Biochemist: A helical tryptophan, offering a broad aromatic face to the binder, stands out at this site on ribonuclease H from Metatheria. The target sequence is: MSWKYPPNSYYYDCQSGSSGSQYGQPYQGSEICFTDPETVYIKGACKNNGREGAQGGIGTCWGPNHKFNTSSTFSGRQTNQSASLEAATKGIEQAKAQNKDKITVCTDNQLITQGMNEWIDKWKANDWKTSKNKDVVHKEQFAKLDSMTRDMNVEWKYVPAGSKVEGNTEARRLAKDATRRK

The starting minibinder, 91 residues long, is: MRVRLRAEIALDGSILIYSDESDTRLFIERDESDGETWVTAELKDIGLRPNPEVESALRRIAEAVIEELARRNGGRVIRISEDMLNVKLAR

A model of the two together, with the target as the first chain:
Amino acid sequence: MSWKYPPNSYYYDCQSGSSGSQYGQPYQGSEICFTDPETVYIKGACKNNGREGAQGGIGTCWGPNHKFNTSSTFSGRQTNQSASLEAATKGIEQAKAQNKDKITVCTDNQLITQGMNEWIDKWKANDWKTSKNKDVVHKEQFAKLDSMTRDMNVEWKYVPAGSKVEGNTEARRLAKDATRRK
Amino acid sequence: MRVRLRAEIALDGSILIYSDESDTRLFIERDESDGETWVTAELKDIGLRPNPEVESALRRIAEAVIEELARRNGGRVIRISEDMLNVKLAR
Repeated sequence: MSWKYPPNSYYYDCQSGSSGSQYGQPYQGSEICFTDPETVYIKGACKNNGREGAQGGIGTCWGPNHKFNTSSTFSGRQTNQSASLEAATKGIEQAKAQNKDKITVCTDNQLITQGMNEWIDKWKANDWKTSKNKDVVHKEQFAKLDSMTRDMNVEWKYVPAGSKVEGNTEARRLAKDATRRK
Repeated sequence: MRVRLRAEIALDGSILIYSDESDTRLFIERDESDGETWVTAELKDIGLRPNPEVESALRRIAEAVIEELARRNGGRVIRISEDMLNVKLAR
């Protein structure tokens, strides 16, 4: 039986009580290796998200003390979702700088994983419009990611937020650190 | 007309709410920075299947959740757009 919807997080590795769930275990659907050279964790963060003085930050993590690990600001709209998409873009740029044509991008941002895995071709086929003739949210950033990854084999993998996956934790720390820079 | 909703709750408390009958998603996420905790509820239209009843239900849920968090935590609701609400948690 194949899944036609995103996995339900409270059933696959998420626990909401004391019954038979896998508390404290790594994400069940992935044996993500923090030291896998073909895997990057990306995260965006935004201080004052949605308000004046918003400051976004991005984090990328390729492994412990990896030279490409990044904590930086970015230009453009300062929101949490824009930051996550910029972090994804940075991760792809870093993969290209390493001459990688096959990678896994791990994120706890479901808009990115759904957008890149399920919707990107539908959006392109419909001129980036929804059924209400409005631009798809974050059209410009998604279009950039799509263009950058055409010559690559990219797996977009969801890592549940709050899981103890070390790479995701480090990417989050790097992203949050960047929101403190002036 | 009745709408069927699903909720996915992550370990950090973020929530995704959607319906099999609509391509609109409600994302409820918390963000902790500088000792402050914020919760954002945002509707995103990501596909081609409109469903005004689902969209209305998701908007009402977003408003109810954010207003209840504001009430319980002494926070202030900030409407960023038609599709986005924000609240700072005081605790």

How do they meet?

Structural biologist: The structures and binding outcomes here are all computer predictions, not measurements. That tryptophan is target W119, and binder loop residues D23 and I46 rest against it. Another binder loop hydrogen-bonds to the backbone of target A161, while binder D34 forms salt bridges with target K47 and R180.

Biochemist: What does the binder mutant L11→N/G47→Q do?

Structural biologist: Computed binding stays about level, so the starting design remains our baseline. Loop position 11 loses its backbone hydrogen bond to target A161 and its packing against G162 and S163. As the binder shifts, its Q47 gains backbone bonding to target S131, perhaps offsetting the loss.

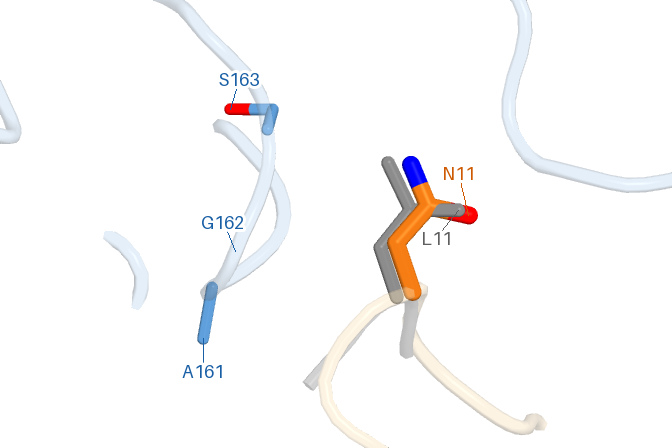
L11→N near target A161, G162 and S163, with the old binder laid onto the new pose, the old side chain gray, the new one orange and target residues blue. Throughout, dashed lines are the polar contacts of just the one model drawn; the text goes by what most predictions agree on, which may be fewer bonds.

Biochemist: And E8→F/L11→P?

Structural biologist: This is a better predicted binder and becomes the baseline. P11 lies against target P160 and G162, giving up leucine's backbone bond to A161. On strand 1, F8 only grazes target Q110, as the glutamate does. Proline may usefully stiffen the loop, but neither change can be credited alone.

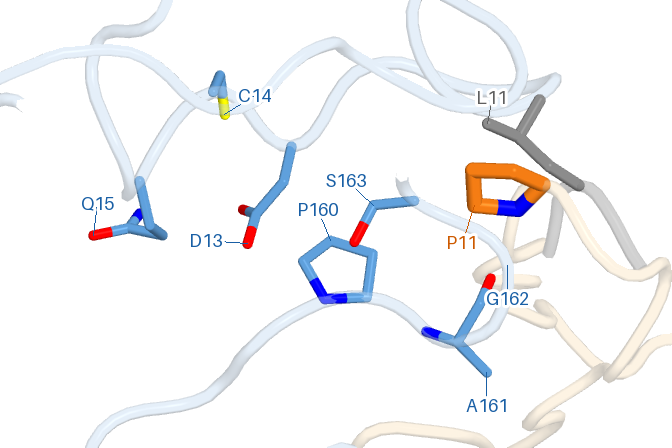
L11→P with target P160, A161, G162 and S163.

Biochemist: How does L48→T/P50→G/N86→S fare?

Structural biologist: Predicted binding is much the same, and the baseline stands. The smaller loop residues largely lose L48's packing against target N126 and T130 and P50's against target S131. On strand 6, S86 drops the hydrogen bond to target R51. Those contacts appear dispensable here.

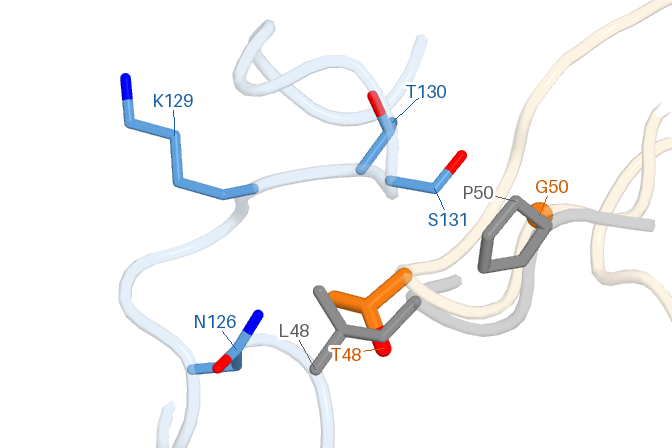
L48→T/P50→G beside target N126, K129, T130 and S131.

Biochemist: What about R25→M/K44→R/I80→R?

Structural biologist: Computed binding hardly moves, so none is kept. M25, on strand 3, loses arginine's hydrogen bond to target Q114. Position 44, on strand 4, trades target L111 and V137 for Q81. Position 80, on strand 5, moves from target G50 to R51, bringing like charges together without an evident net cost.

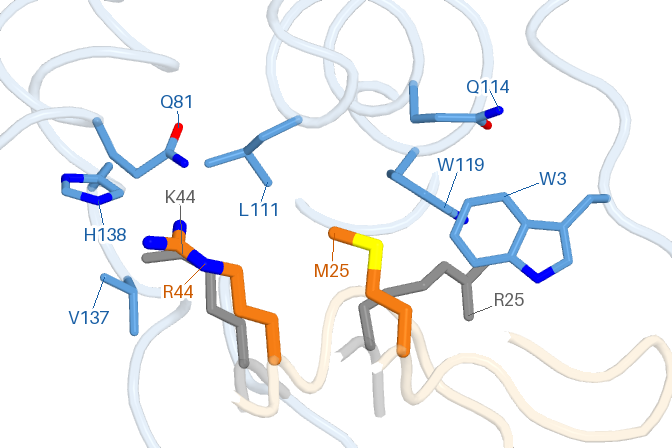
K44→R/R25→M with target W3, Q81, L111, Q114 and V137.

Biochemist: What happens with S33→Y?

Structural biologist: Computed binding goes up sharply, giving a new baseline. Serine at this strand 3 position has no steady partner. Tyrosine reaches target A45, C46, K47 and K176, and hydrogen-bonds to the C46 backbone. Its ring probably suits the hydrocarbon stretches of those lysines, while its hydroxyl can satisfy a backbone polar group. Binder E29 also gains a hydrogen bond to target N80.

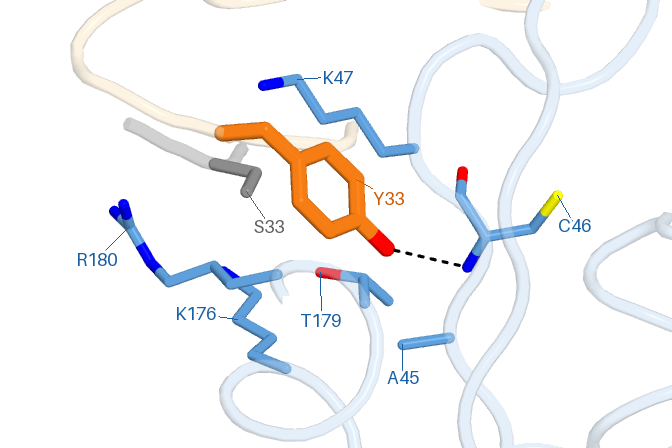
S33→Y among target A45, C46, K47 and K176.

Biochemist: And I46→L?

Structural biologist: It makes no appreciable difference to predicted binding, so isoleucine stays. Either loop residue lies against target W119 and bonds through its backbone to W123. Leucine adds contact with target L111, but the binder shifts and its F8 leaves target S9.

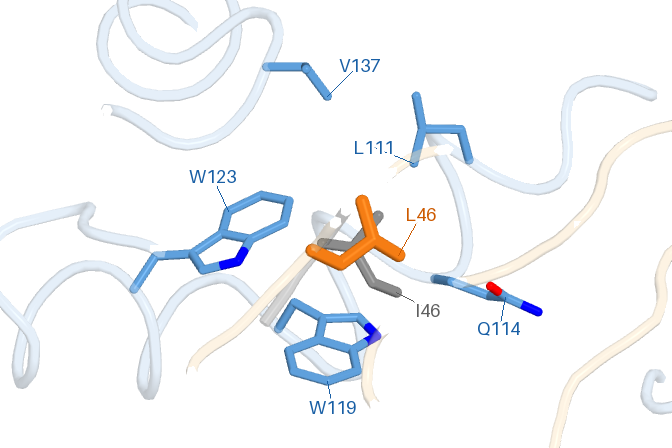
I46→L beside target L111, W119 and W123.

Biochemist: What does A7→S do?

Structural biologist: Computed binding holds steady, and the change is set aside. Neither residue at this strand 1 position has a lasting target contact, so the added hydroxyl finds no partner across the interface.

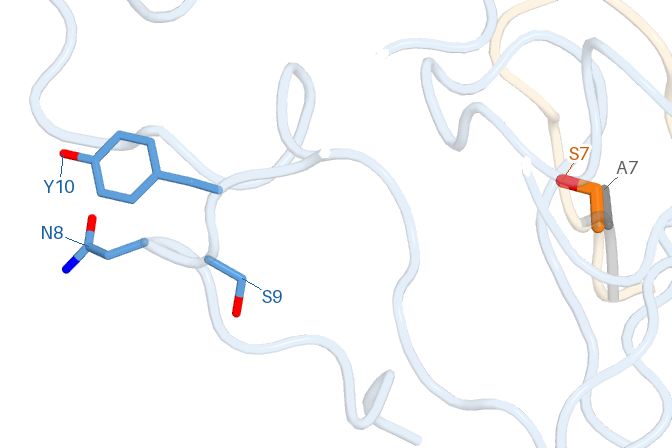
A7→S with target N8, S9 and Y10.

Biochemist: How about K44→L?

Structural biologist: The mutant is a better predicted binder and takes over as baseline. Lysine by now only brushes target Q81 and L111, whereas leucine settles against both. A compact nonpolar side chain plausibly fits there better than a long charged one. The binder also shifts, bringing its R25 and L48 against target W119 and its I46 against target W123.

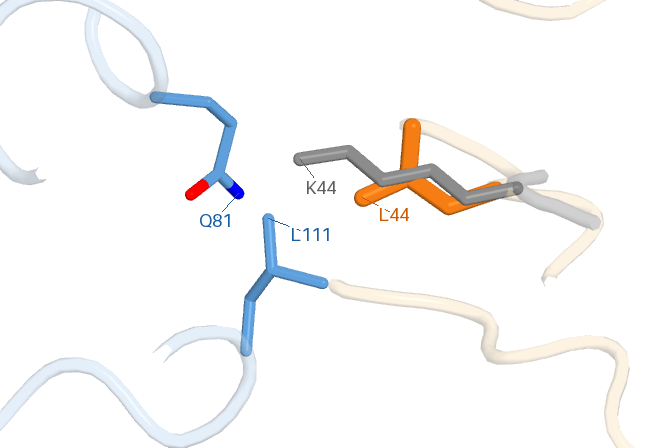
K44→L beside target Q81 and L111.

Biochemist: What comes of I9→T/Y33→L/I80→T?

Structural biologist: Computed binding goes down, and the baseline is retained. L33 still touches target K47 and K176 but loses A45 and C46, including the hydrogen bond. Binder position 9 has no steady contact either way, and T80 adds target R51 to G50. Losing tyrosine is the likeliest cause, though this mutant does not isolate it.

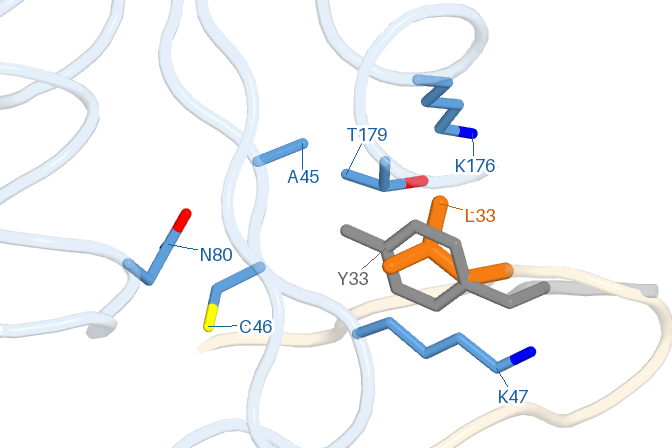
Y33→L with target A45, C46, K47 and K176.

Biochemist: And G47→W?

Structural biologist: That gives a poorer predicted binder, so glycine stays. Tryptophan spreads over target W119, K122, W123 and N126, but glycine's backbone bond to target S131 disappears, and binder L48 loses its hold on target W119, K122 and W123. The large ring seems to displace its neighbour and disturb the loop.

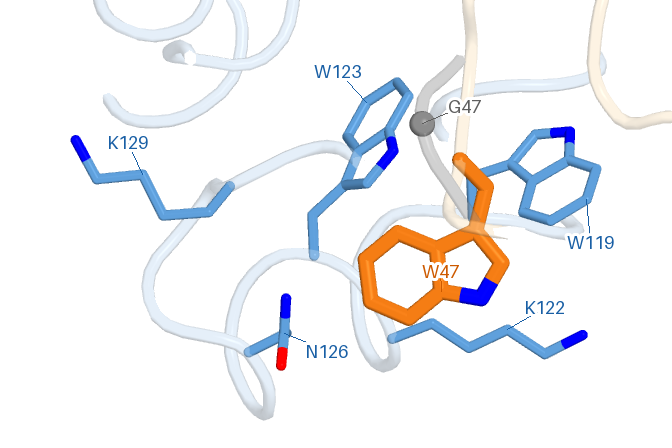
G47→W near target W119, K122, W123 and N126, with the old binder laid onto the new pose.

Biochemist: What about D12→G/L16→V/E32→L?

Structural biologist: Computed binding falls steeply, and all are discarded. G12 loses aspartate's packing and backbone bond with target A161, which binder A10 also leaves. V16, on strand 2, still meets target Q110, and L32, on strand 3, keeps the backbone bond to target K176. Glycine may loosen the loop, but the other changes could contribute.

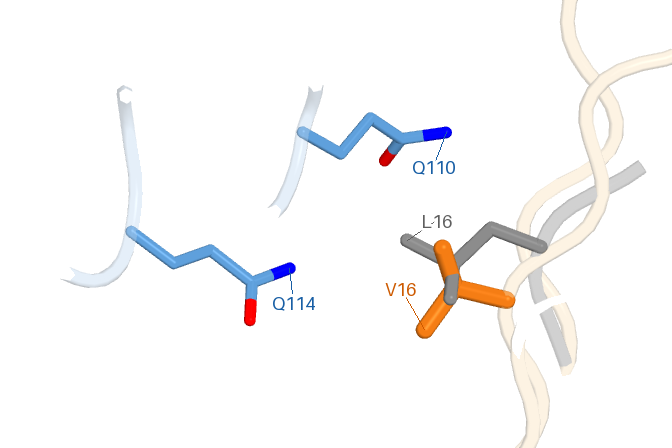
L16→V beside target Q110 and Q114.

Biochemist: How does Y33→E fare?

Structural biologist: It is a far poorer predicted binder, so tyrosine remains. Glutamate touches only target K47, giving up A45, C46, K176 and the hydrogen bond. A negative charge looks attractive beside lysines, yet apparently cannot replace the ring's fit.

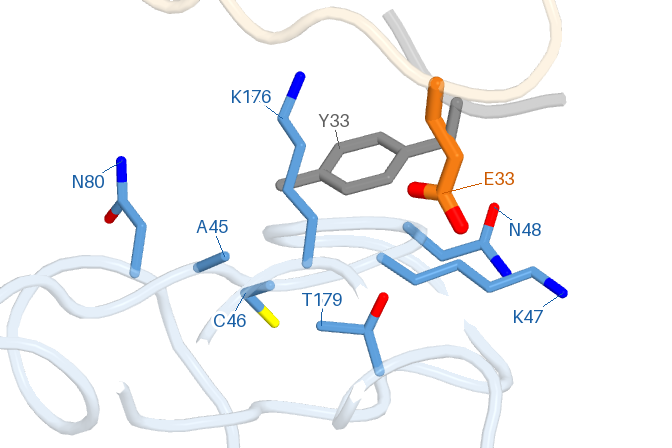
Y33→E with target A45, C46, K47 and K176.

Biochemist: And I15→A?

Structural biologist: Predicted binding is essentially unchanged, and the baseline stays. Neither side chain on strand 2 steadily contacts the target. Elsewhere, binder D45 gains a salt bridge to target K132 while binder R25 and L48 leave target W119, possibly an even exchange.

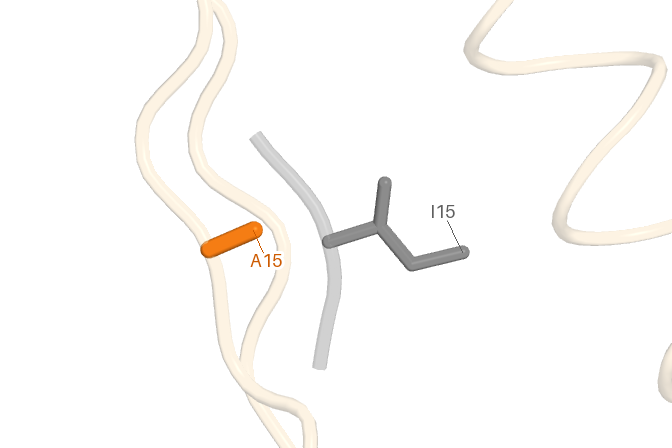
I15→A, with no target residue close enough to draw.

Biochemist: What does N86→Q do?

Structural biologist: Computed binding comes out about even, so it is not adopted. The longer amide keeps the hydrogen bond and packing with target R51 and also bonds to the backbone of target N49. An extra hydrogen bond may bring little when it replaces one to water.

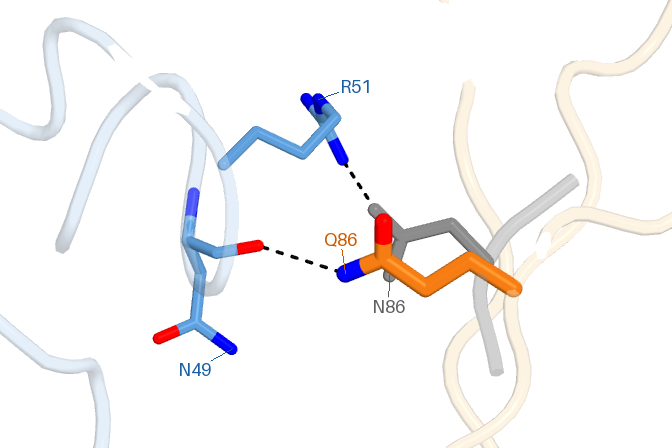
N86→Q beside target N49 and R51.

Biochemist: What about combining them as I15→A/I46→L/N86→Q?

Structural biologist: Computed binding goes up, making this the baseline, although each change alone is neutral, I46→L on an earlier baseline. A15 skims target Q110, L46 preserves the contacts with target W119 and W123, and Q86 adds the bond to target N49. As the binder shifts, its F8, L16 and D23 gain target P6, Q114 and W119 respectively, while its L48 leaves the tryptophans. Small effects may add up, but the contacts do not settle why.

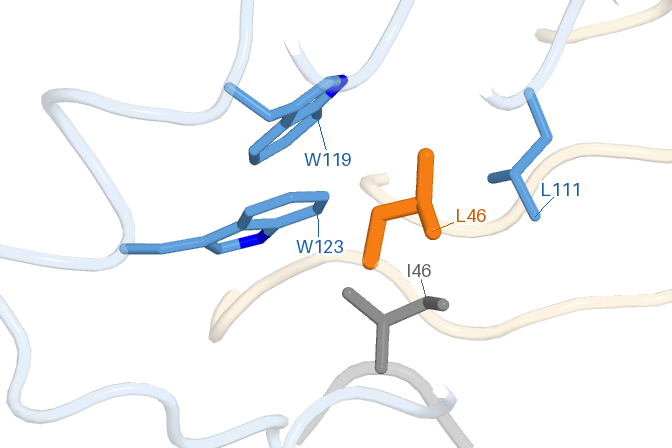
I46→L with target L111, W119 and W123.

Biochemist: What happens with A10→K/E32→V?

Structural biologist: The mutant is a poorer predicted binder and is dropped. On strand 1, A10 nestles against target P160 and A161, whereas lysine turns to Q110 and Y158, hydrogen-bonding to Q110. V32 keeps the backbone bond to target K176, but binder E29 loses its bond to target Q81. Either change could be responsible.

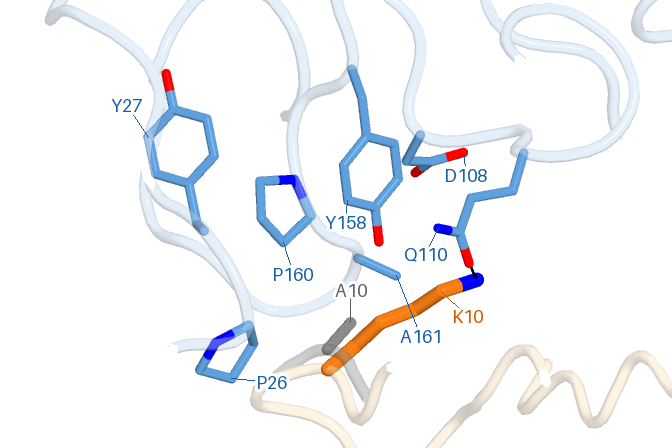
A10→K among target Q110, Y158, P160 and A161.

Biochemist: And V3→W/D23→I/G47→L?

Structural biologist: Computed binding goes down, leaving the baseline in place. W3 loses valine's faint contact with target D13 and C14, and position 23 moves from target W119 to K132. L47 reaches target W119 but lacks the backbone bond to S131. That echoes G47→W, though these loop changes cannot be separated.

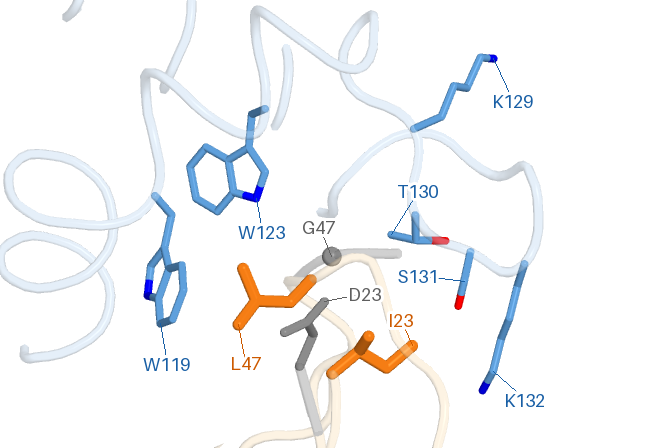
G47→L/D23→I near target W119, S131 and K132.

Biochemist: Which design is best overall?

Structural biologist: The one carrying E8→F/L11→P/I15→A/S33→Y/K44→L/I46→L/N86→Q, a far better predicted binder than the start, with a confidently modelled interface. Its sequence is: MRVRLRAFIAPDGSALIYSDESDTRLFIERDEYDGETWVTAELLDLGLRPNPEVESALRRIAEAVIEELARRNGGRVIRISEDMLQVKLAR

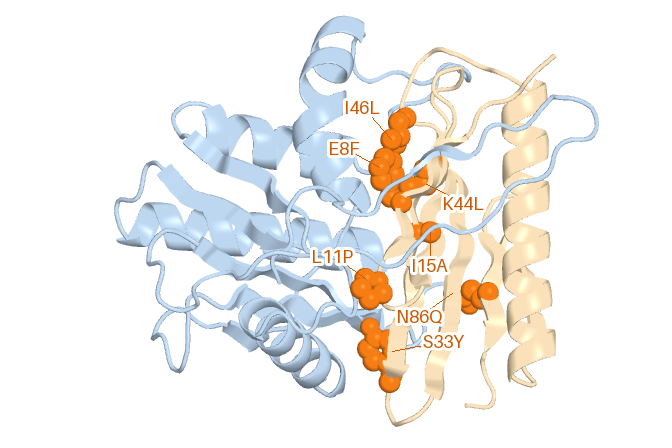
The whole final complex, with the target pale blue, the binder pale orange and side chains that differ from the start as orange spheres.

Biochemist: So what does this target want from a binder?

Structural biologist: The predictions most clearly favor tyrosine at binder position 33, lying against target K47 and K176 and bonding to the C46 backbone, and leucine at 44, beside target L111. They accept either branched nonpolar residue tried at binder 46, against target W119 and W123.

On evidence from combined changes, they favor keeping a small A10, a rigid P11 and D12 along the target loop from P160 to S163, and pairing L46 with A15 and Q86. F8 arrives with P11, so its own worth is uncertain. Polar contacts complete the modelled interface: binder R25 with target Q114 and E118, binder E29 with target N80 and Q81, and binder D34 with target K47.

The predictions disfavor glutamate at binder 33 and tryptophan at 47, and less certainly leucine at either, lysine at 10 or glycine at 12. Glutamine at 47 appears tolerated and bonds to the backbone of target S131, so the thing to avoid there is probably nonpolar bulk that costs the loop that bond.